The surface that the binder covered on cytidylate kinase from Sulfuracidifex tepidarius was mostly the exposed face of one helix, where leucines and aromatic rings lay among charged and polar side chains. A neighbouring helix and a loop extended it at either end. All structures and binding effects described here were predicted by computation, and none was measured in the laboratory.

The target sequence was: MIITISGPPGSGKTSVARLVARHLSADLISAGSFFRKIASDIGISVVELNRKAESDFSIDSKLDSEILRMVLEARDENRNVIVESHIAGWLLREYSTFSIYLNAPVQERARRISIRDKISFNEALLEIFRREFSHYTRFMHYYGIDITDISLFDLSINTKSMKPEEIASLIENFISLSLKTA

The starting design, a 73-residue minibinder, was: MMTIEEMLEELERYLELLDEIEEESGGDDKDIKILREIVKLMIEYPGHPFFTRSDVELVGEQIIKAKRRIRRR

This is the structural model for those sequences.
Amino acid sequence: MIITISGPPGSGKTSVARLVARHLSADLISAGSFFRKIASDIGISVVELNRKAESDFSIDSKLDSEILRMVLEARDENRNVIVESHIAGWLLREYSTFSIYLNAPVQERARRISIRDKISFNEALLEIFRREFSHYTRFMHYYGIDITDISLFDLSINTKSMKPEEIASLIENFISLSLKTA
Amino acid sequence: MMTIEEMLEELERYLELLDEIEEESGGDDKDIKILREIVKLMIEYPGHPFFTRSDVELVGEQIIKAKRRIRRR
């Protein structure tokens, strides 16, 4: 069973994906964790790495190819996997059992990123706008993916008013109910 | 209701306000520099689906907060 958890920066997708993977005893493939590891390994901030990705699509395409490789390997080995990335639901739809979208208002996402990355609110806000604009144009141009179209997702949740545990529980209940269909 | 054209006019007014604040502060404020980058990004891509009316309002609120902070100095 392959489950994707998608959404913009600061939507809570990483925390929720970790909980769902733990509760379902599934492997976790986290694009955000890989991206942060790359930035750390080469000694630059995540903001600097995002800036490089704005002008060099090979960073995105290499990451996306690696995620796809891991997903296909897990499928061939009959392993359960949670895939967390901004665009996983679009990119991996044909391999996914369920596709989940997590969102929150930009003000709340900026607040969460500001705390997580220890940057000012306006620095977080700039990063959100740059990443979302850059992703929209790049993914439309290179993949034909419209990341504003969330109609393909099986479940969409606004995470503003719920703790990660509560959101994970909603996702797990949705999966359980959907697997019971005749 | 604010049209795309009206949002662009508001964003241009934000640039003018940021210019005024920068002259008052001597041009050293990092927050003003960041806010200018945000406004420039929003102007460059008018009608982009991720730049809504509420986003324009949020940026305006941050500019006003920065102005008040600088004038208290």

The binder's second helix laid Ile34, Ile38 and Leu41 along the target stretch from Asn122 to Arg130. The following loop reached target Phe133 and Tyr136, and the third helix placed Leu58 against target Gln107, Phe121 and Leu125. Below, residues numbered above 100 belong to the target and all others to the binder. Each mutant was made from, and compared with, the best design so far, termed the reference.

If I38Y/L58F were introduced into the starting design, binding would probably be severely compromised. Ile38 had rested on target Leu125, Leu126 and Phe129, sharing Leu125 with Leu58. The mutant could not be placed reliably on the target, so its contacts were unknown, although the rings may have been too bulky for sites that had held aliphatic side chains.

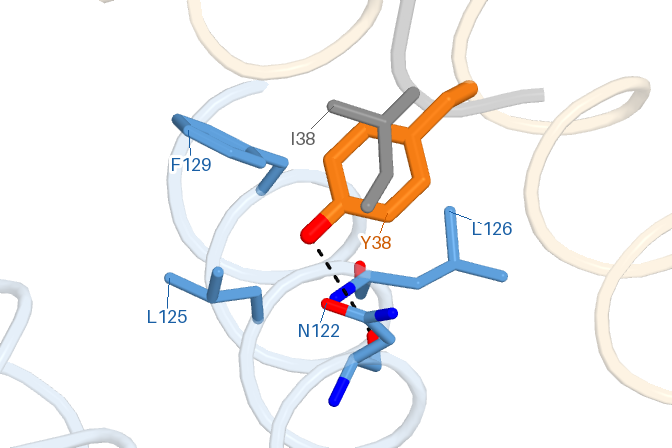
I38Y is shown beside target Leu125, Leu126 and Phe129, with the old side chain in gray, the new one in orange and target residues in blue. Each close-up shows one of several predicted models, with close polar atoms joined by dashes; the text goes by what most predictions agree on, which may be fewer bonds.

In this binder, E37R/Q62M reduced predicted binding. On the second helix, Arg37 still touched target Leu126 but brought a positive charge close to Arg130, a plausible source of repulsion. On the third, Met62 retained Phe121 but gave up the glutamine's contact with Asn122, while Leu58 parted from Phe121.

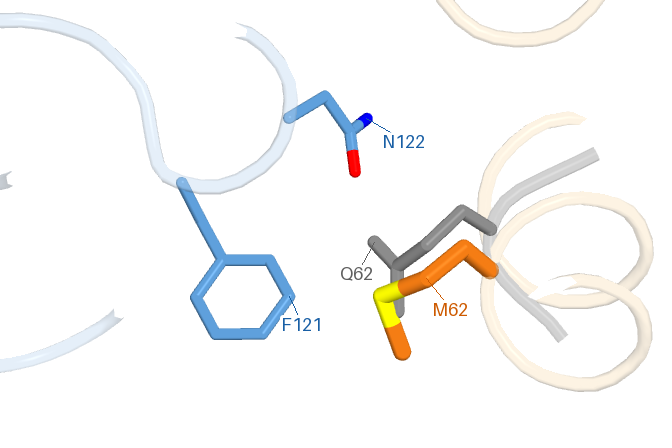
Q62M is shown with target Phe121 and Asn122.

Judged against the reference, the modelled hold of E37V/I38Y/L58V was much looser. Val37 and Tyr38 met the same target residues as their predecessors, but the shorter Val58 no longer reached Phe121. Binder Phe51 and Asp55 also left Phe129, suggesting that the tyrosine was accommodated at the expense of the surrounding fit.

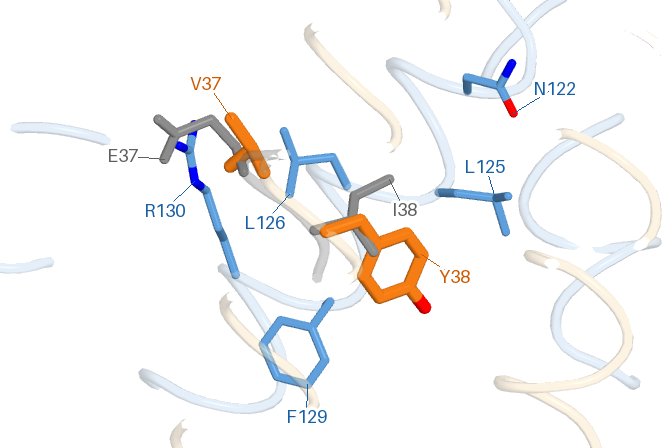
I38Y and E37V are shown with target Leu125, Leu126, Phe129 and Arg130.

Had I38A/F51Y/D55K been adopted, binding would probably have suffered. Ala38 kept Phe129 but lost both target leucines. Tyr51 added a hydrogen bond to the Phe129 backbone, and Lys55 reached Val106 and formed a salt bridge with Glu132, though it lay near the like-charged Arg109. Binder Met42 and Val59 also settled against Phe129. These gains apparently could not offset the thinner packing or the possible repulsion.

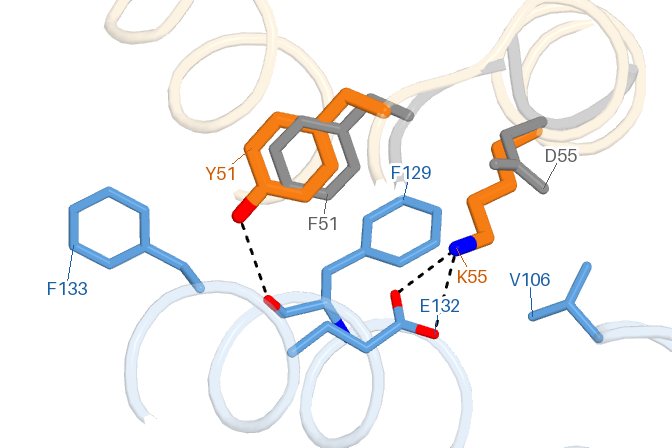
D55K and F51Y are shown with target Val106, Phe129, Glu132 and Phe133.

The substitutions L35Y/Y45N/F50Y lowered computed binding. Tyr35 gained a hydrogen bond to target Asn122, Tyr50 gained one to the Ile147 backbone, Asn45 stayed on Phe133, and Met42 met Phe129. However, Gln62 lost Phe121 and Asn122, and Leu58 lost Phe121, so loosening of the third helix may have outweighed the new bonds.

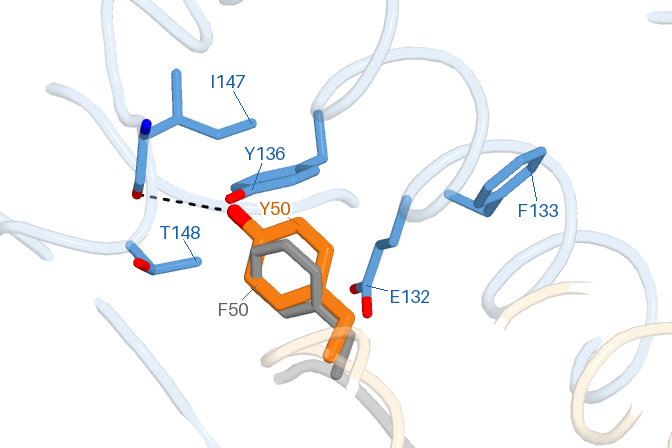
F50Y is shown with target Glu132, Tyr136, Ile147 and Thr148.

Relative to the reference, L35Y/L41F/L58F was predicted to hold the target far more loosely. Phe41 exchanged Phe129 for Leu126 and Phe133, and Phe58 lost Leu125. Tyr35 again bonded to Asn122 and Met42 reached Phe129, but Asp55 and Gln62 lost their packing. The rigid rings seemed unable to reproduce the fit of the leucines along the hydrophobic middle of the site.

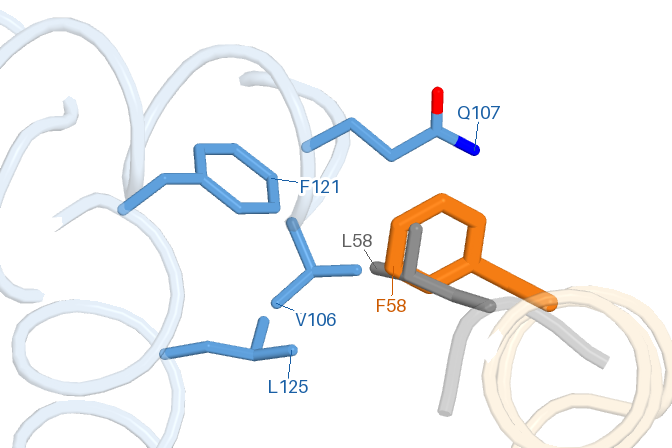
L58F is shown with target Gln107, Phe121 and Leu125.

If F50Y/F51L/Q62M were made, binding would probably be about the same. In the loop, Tyr50 traded target Thr148 for Phe133, while Leu51 left Phe129 and only grazed Phe133. Met62 kept Phe121 alone. Elsewhere, Leu41 gained Phe133, Leu35 lost Asn122 and Leu58 lost Phe121. The lost contacts thus appeared dispensable or compensated, and the starting design remained the reference.

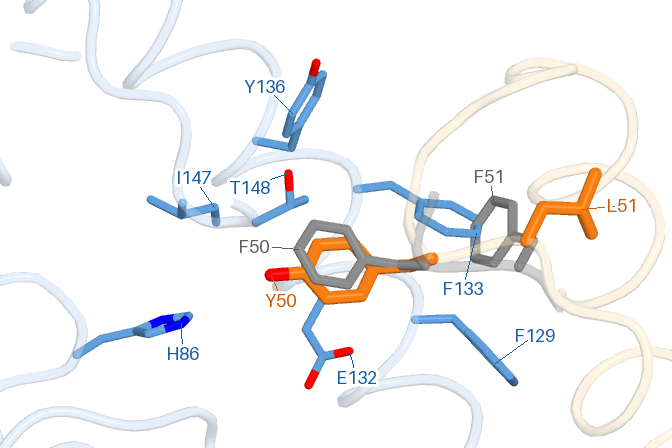
F50Y and F51L are shown with target Phe129, Glu132, Phe133 and Tyr136.

In the same background, H48I/D55K/Q62T weakened predicted binding. His48 had lain against target Phe133 and Tyr136, whereas Ile48 found no lasting partner. The short Thr62 scarcely reached Phe121 and Asn122, and Leu58 lost Phe121. Lys55 again paired with Glu132, with Met42 and Val59 joining Phe129, but this seemingly did not repay the losses at both ends of the interface.

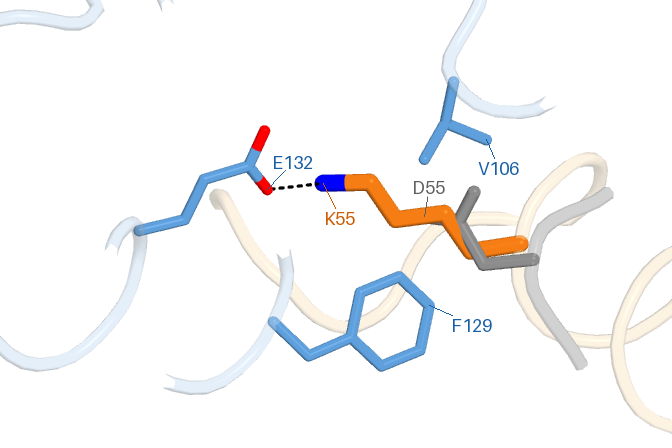
D55K is shown with target Val106, Phe129 and Glu132.

Compared with the reference, M42F/Y45N had a firmer computed hold. Met42, on the second helix, had made no consistent contact, whereas Phe42 lay against both target Phe129 and Phe133. Asn45 preserved the tyrosine's contact with Phe133, which Leu41 now also reached, although Phe51 left Phe129 and Leu58 left Phe121. A ring bridging the target's phenylalanines was a likely source of the gain, but neither substitution was tested alone. Both were carried forward in the new reference.

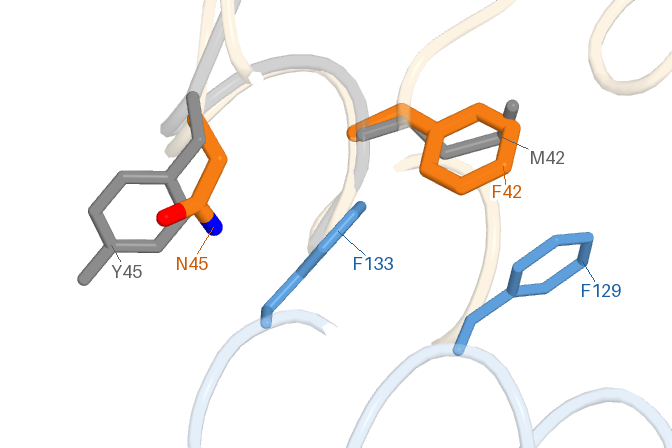
M42F and Y45N are shown with target Phe129 and Phe133.

Were L41R/V59Y added to this reference, binding would be expected to fall sharply. Leu41 had touched target Phe129, Arg130 and Phe133, but Arg41 lost both rings and remained beside the like-charged Arg130. Tyr59 engaged Phe129, which the valine had only brushed, while Phe50 lost Phe133 and Gln62 lost Asn122. Replacing hydrophobic packing with repulsion offered the simplest explanation.

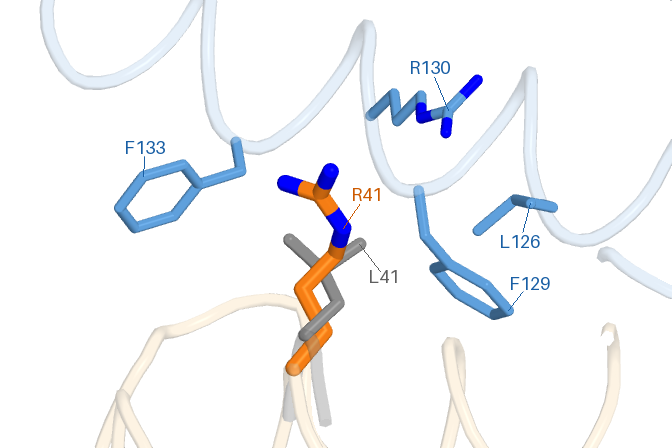
L41R is shown with target Phe129, Arg130 and Phe133.

In this binder, D31L/I38F/Q62S greatly reduced predicted binding. Asp31 had hydrogen-bonded to target Asn122, Gln62 had adjoined Phe121 and Asn122, and Ile38 had covered the leucines and Phe129. No dependable arrangement of the complex emerged, so the removal of a hydrogen bond acceptor and crowding at position 38 remained only possible causes.

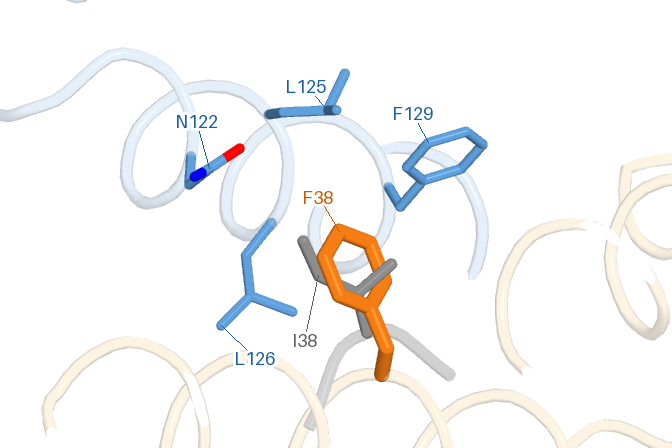
I38F is shown with target Asn122, Leu125, Leu126 and Phe129.

Set against the reference, the modelled grip of D31E/I38V/L58N was far weaker. Glu31 bonded to target Ser120 as well as Asn122, but its longer side chain approached the negative Glu123. Val38 kept only Leu126, and Asn58 bonded to Gln107 while losing Leu125. Neither position now covered Leu125, a loss that the added polar bonds presumably could not make good.

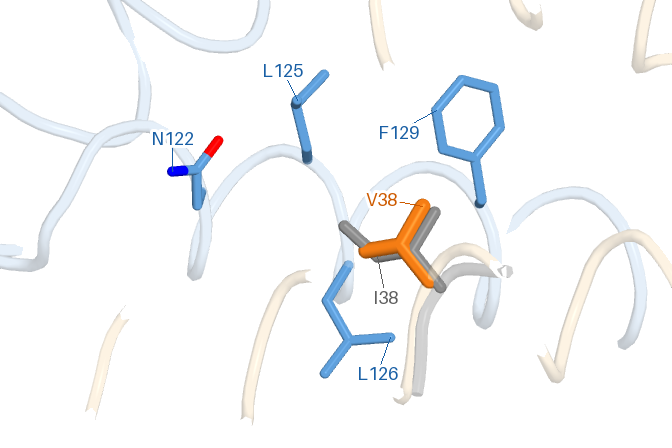
I38V is shown with target Leu125, Leu126 and Phe129.

With I34T/H48S/F50H in place, binding would probably be improved. Thr34 retained the isoleucine's contacts with target Asn122, Glu123 and Leu126. Ser48 kept Phe133 but released Tyr136, and His50 stayed on Glu132, Phe133 and Tyr136 while withdrawing from Ile147 and Thr148. Polar side chains may have suited the acidic neighbours of positions 34 and 50, but the contacts did not themselves explain the gain. This mutant became the reference, with M42F/Y45N retained.

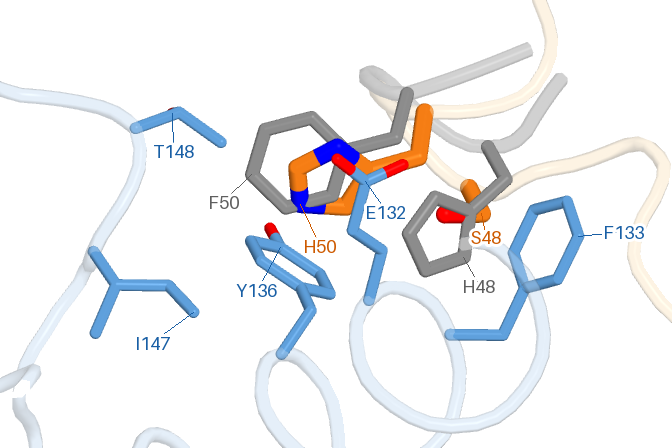
F50H and H48S are shown with target Glu132, Phe133, Tyr136, Ile147 and Thr148.

In that design, D31V/P49D/D55N strongly diminished computed binding. Val31 could not form the aspartate's hydrogen bond and hardly met target Asn122. Asp49 kept Thr148 but lost the proline's contact with Tyr136, from which His50 also separated. Asn55 stayed on Phe129 and removed a negative charge near Glu132, to which His50 now bonded, but the losses at Asn122 and Tyr136 appeared to matter more.

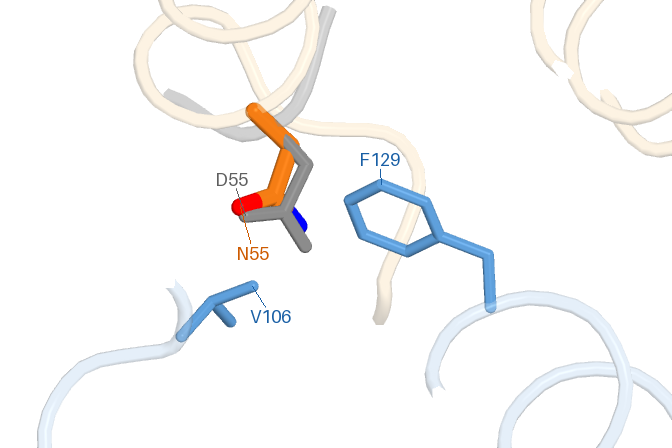
D55N is shown with target Val106 and Phe129.

Judged against the reference, the predicted hold of F42Y/L58Q was much looser. Tyr42 still lay on target Phe129 and Phe133, and Gln58 kept Gln107 and Leu125 while adding a hydrogen bond to the former. The contacts did not account for the decline, although burying polar groups against hydrophobic residues may have been costly.

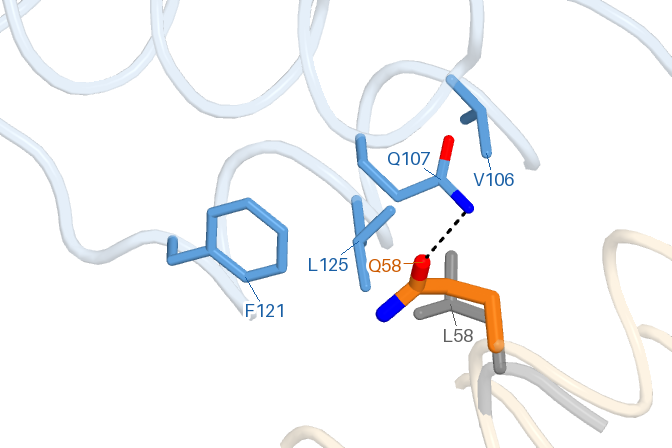
L58Q is shown with target Gln107, Phe121 and Leu125.

The best design overall therefore carried I34T/M42F/Y45N/H48S/F50H. It was predicted to bind far better than the starting design, and its interface was modelled with confidence.

Its sequence was: MMTIEEMLEELERYLELLDEIEEESGGDDKDIKTLREIVKLFIENPGSPHFTRSDVELVGEQIIKAKRRIRRR

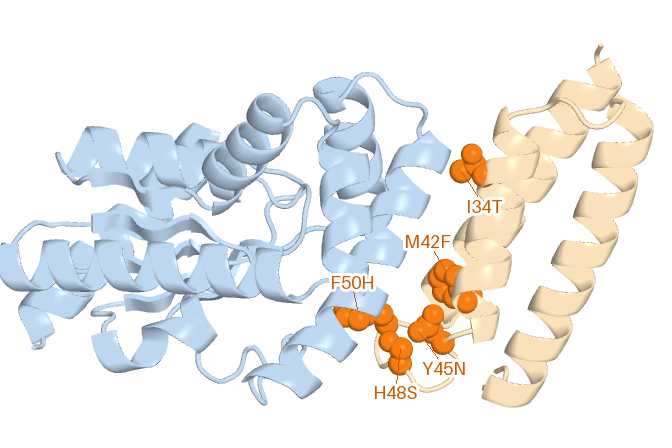
The final complex is shown with the target in pale blue, the binder in pale orange and the side chains that differ from the start as orange spheres.

Because substitutions were always made together, preferences at single positions remained inferences. The predictions favoured a hydrophobic centre on the binder: isoleucine at 38 over target Leu125, Leu126 and Phe129, leucine at 41 and phenylalanine at 42 against Phe129 and Phe133, and leucine at 58 beside Gln107 and Leu125. Around it, they favoured Asp31 bonded to Asn122, Pro49 against Tyr136, Asp55 on Phe129, and small or polar residues at 34, 45, 48 and 50, taken in combination. They disfavoured enlarging or shortening Ile38, making Leu58 aromatic, smaller or polar, placing a ring at 41, and bringing positive charge near target Arg130. Added hydrogen bonds and salt bridges did not rescue predicted binding in mutants that gave up the aliphatic packing at the centre.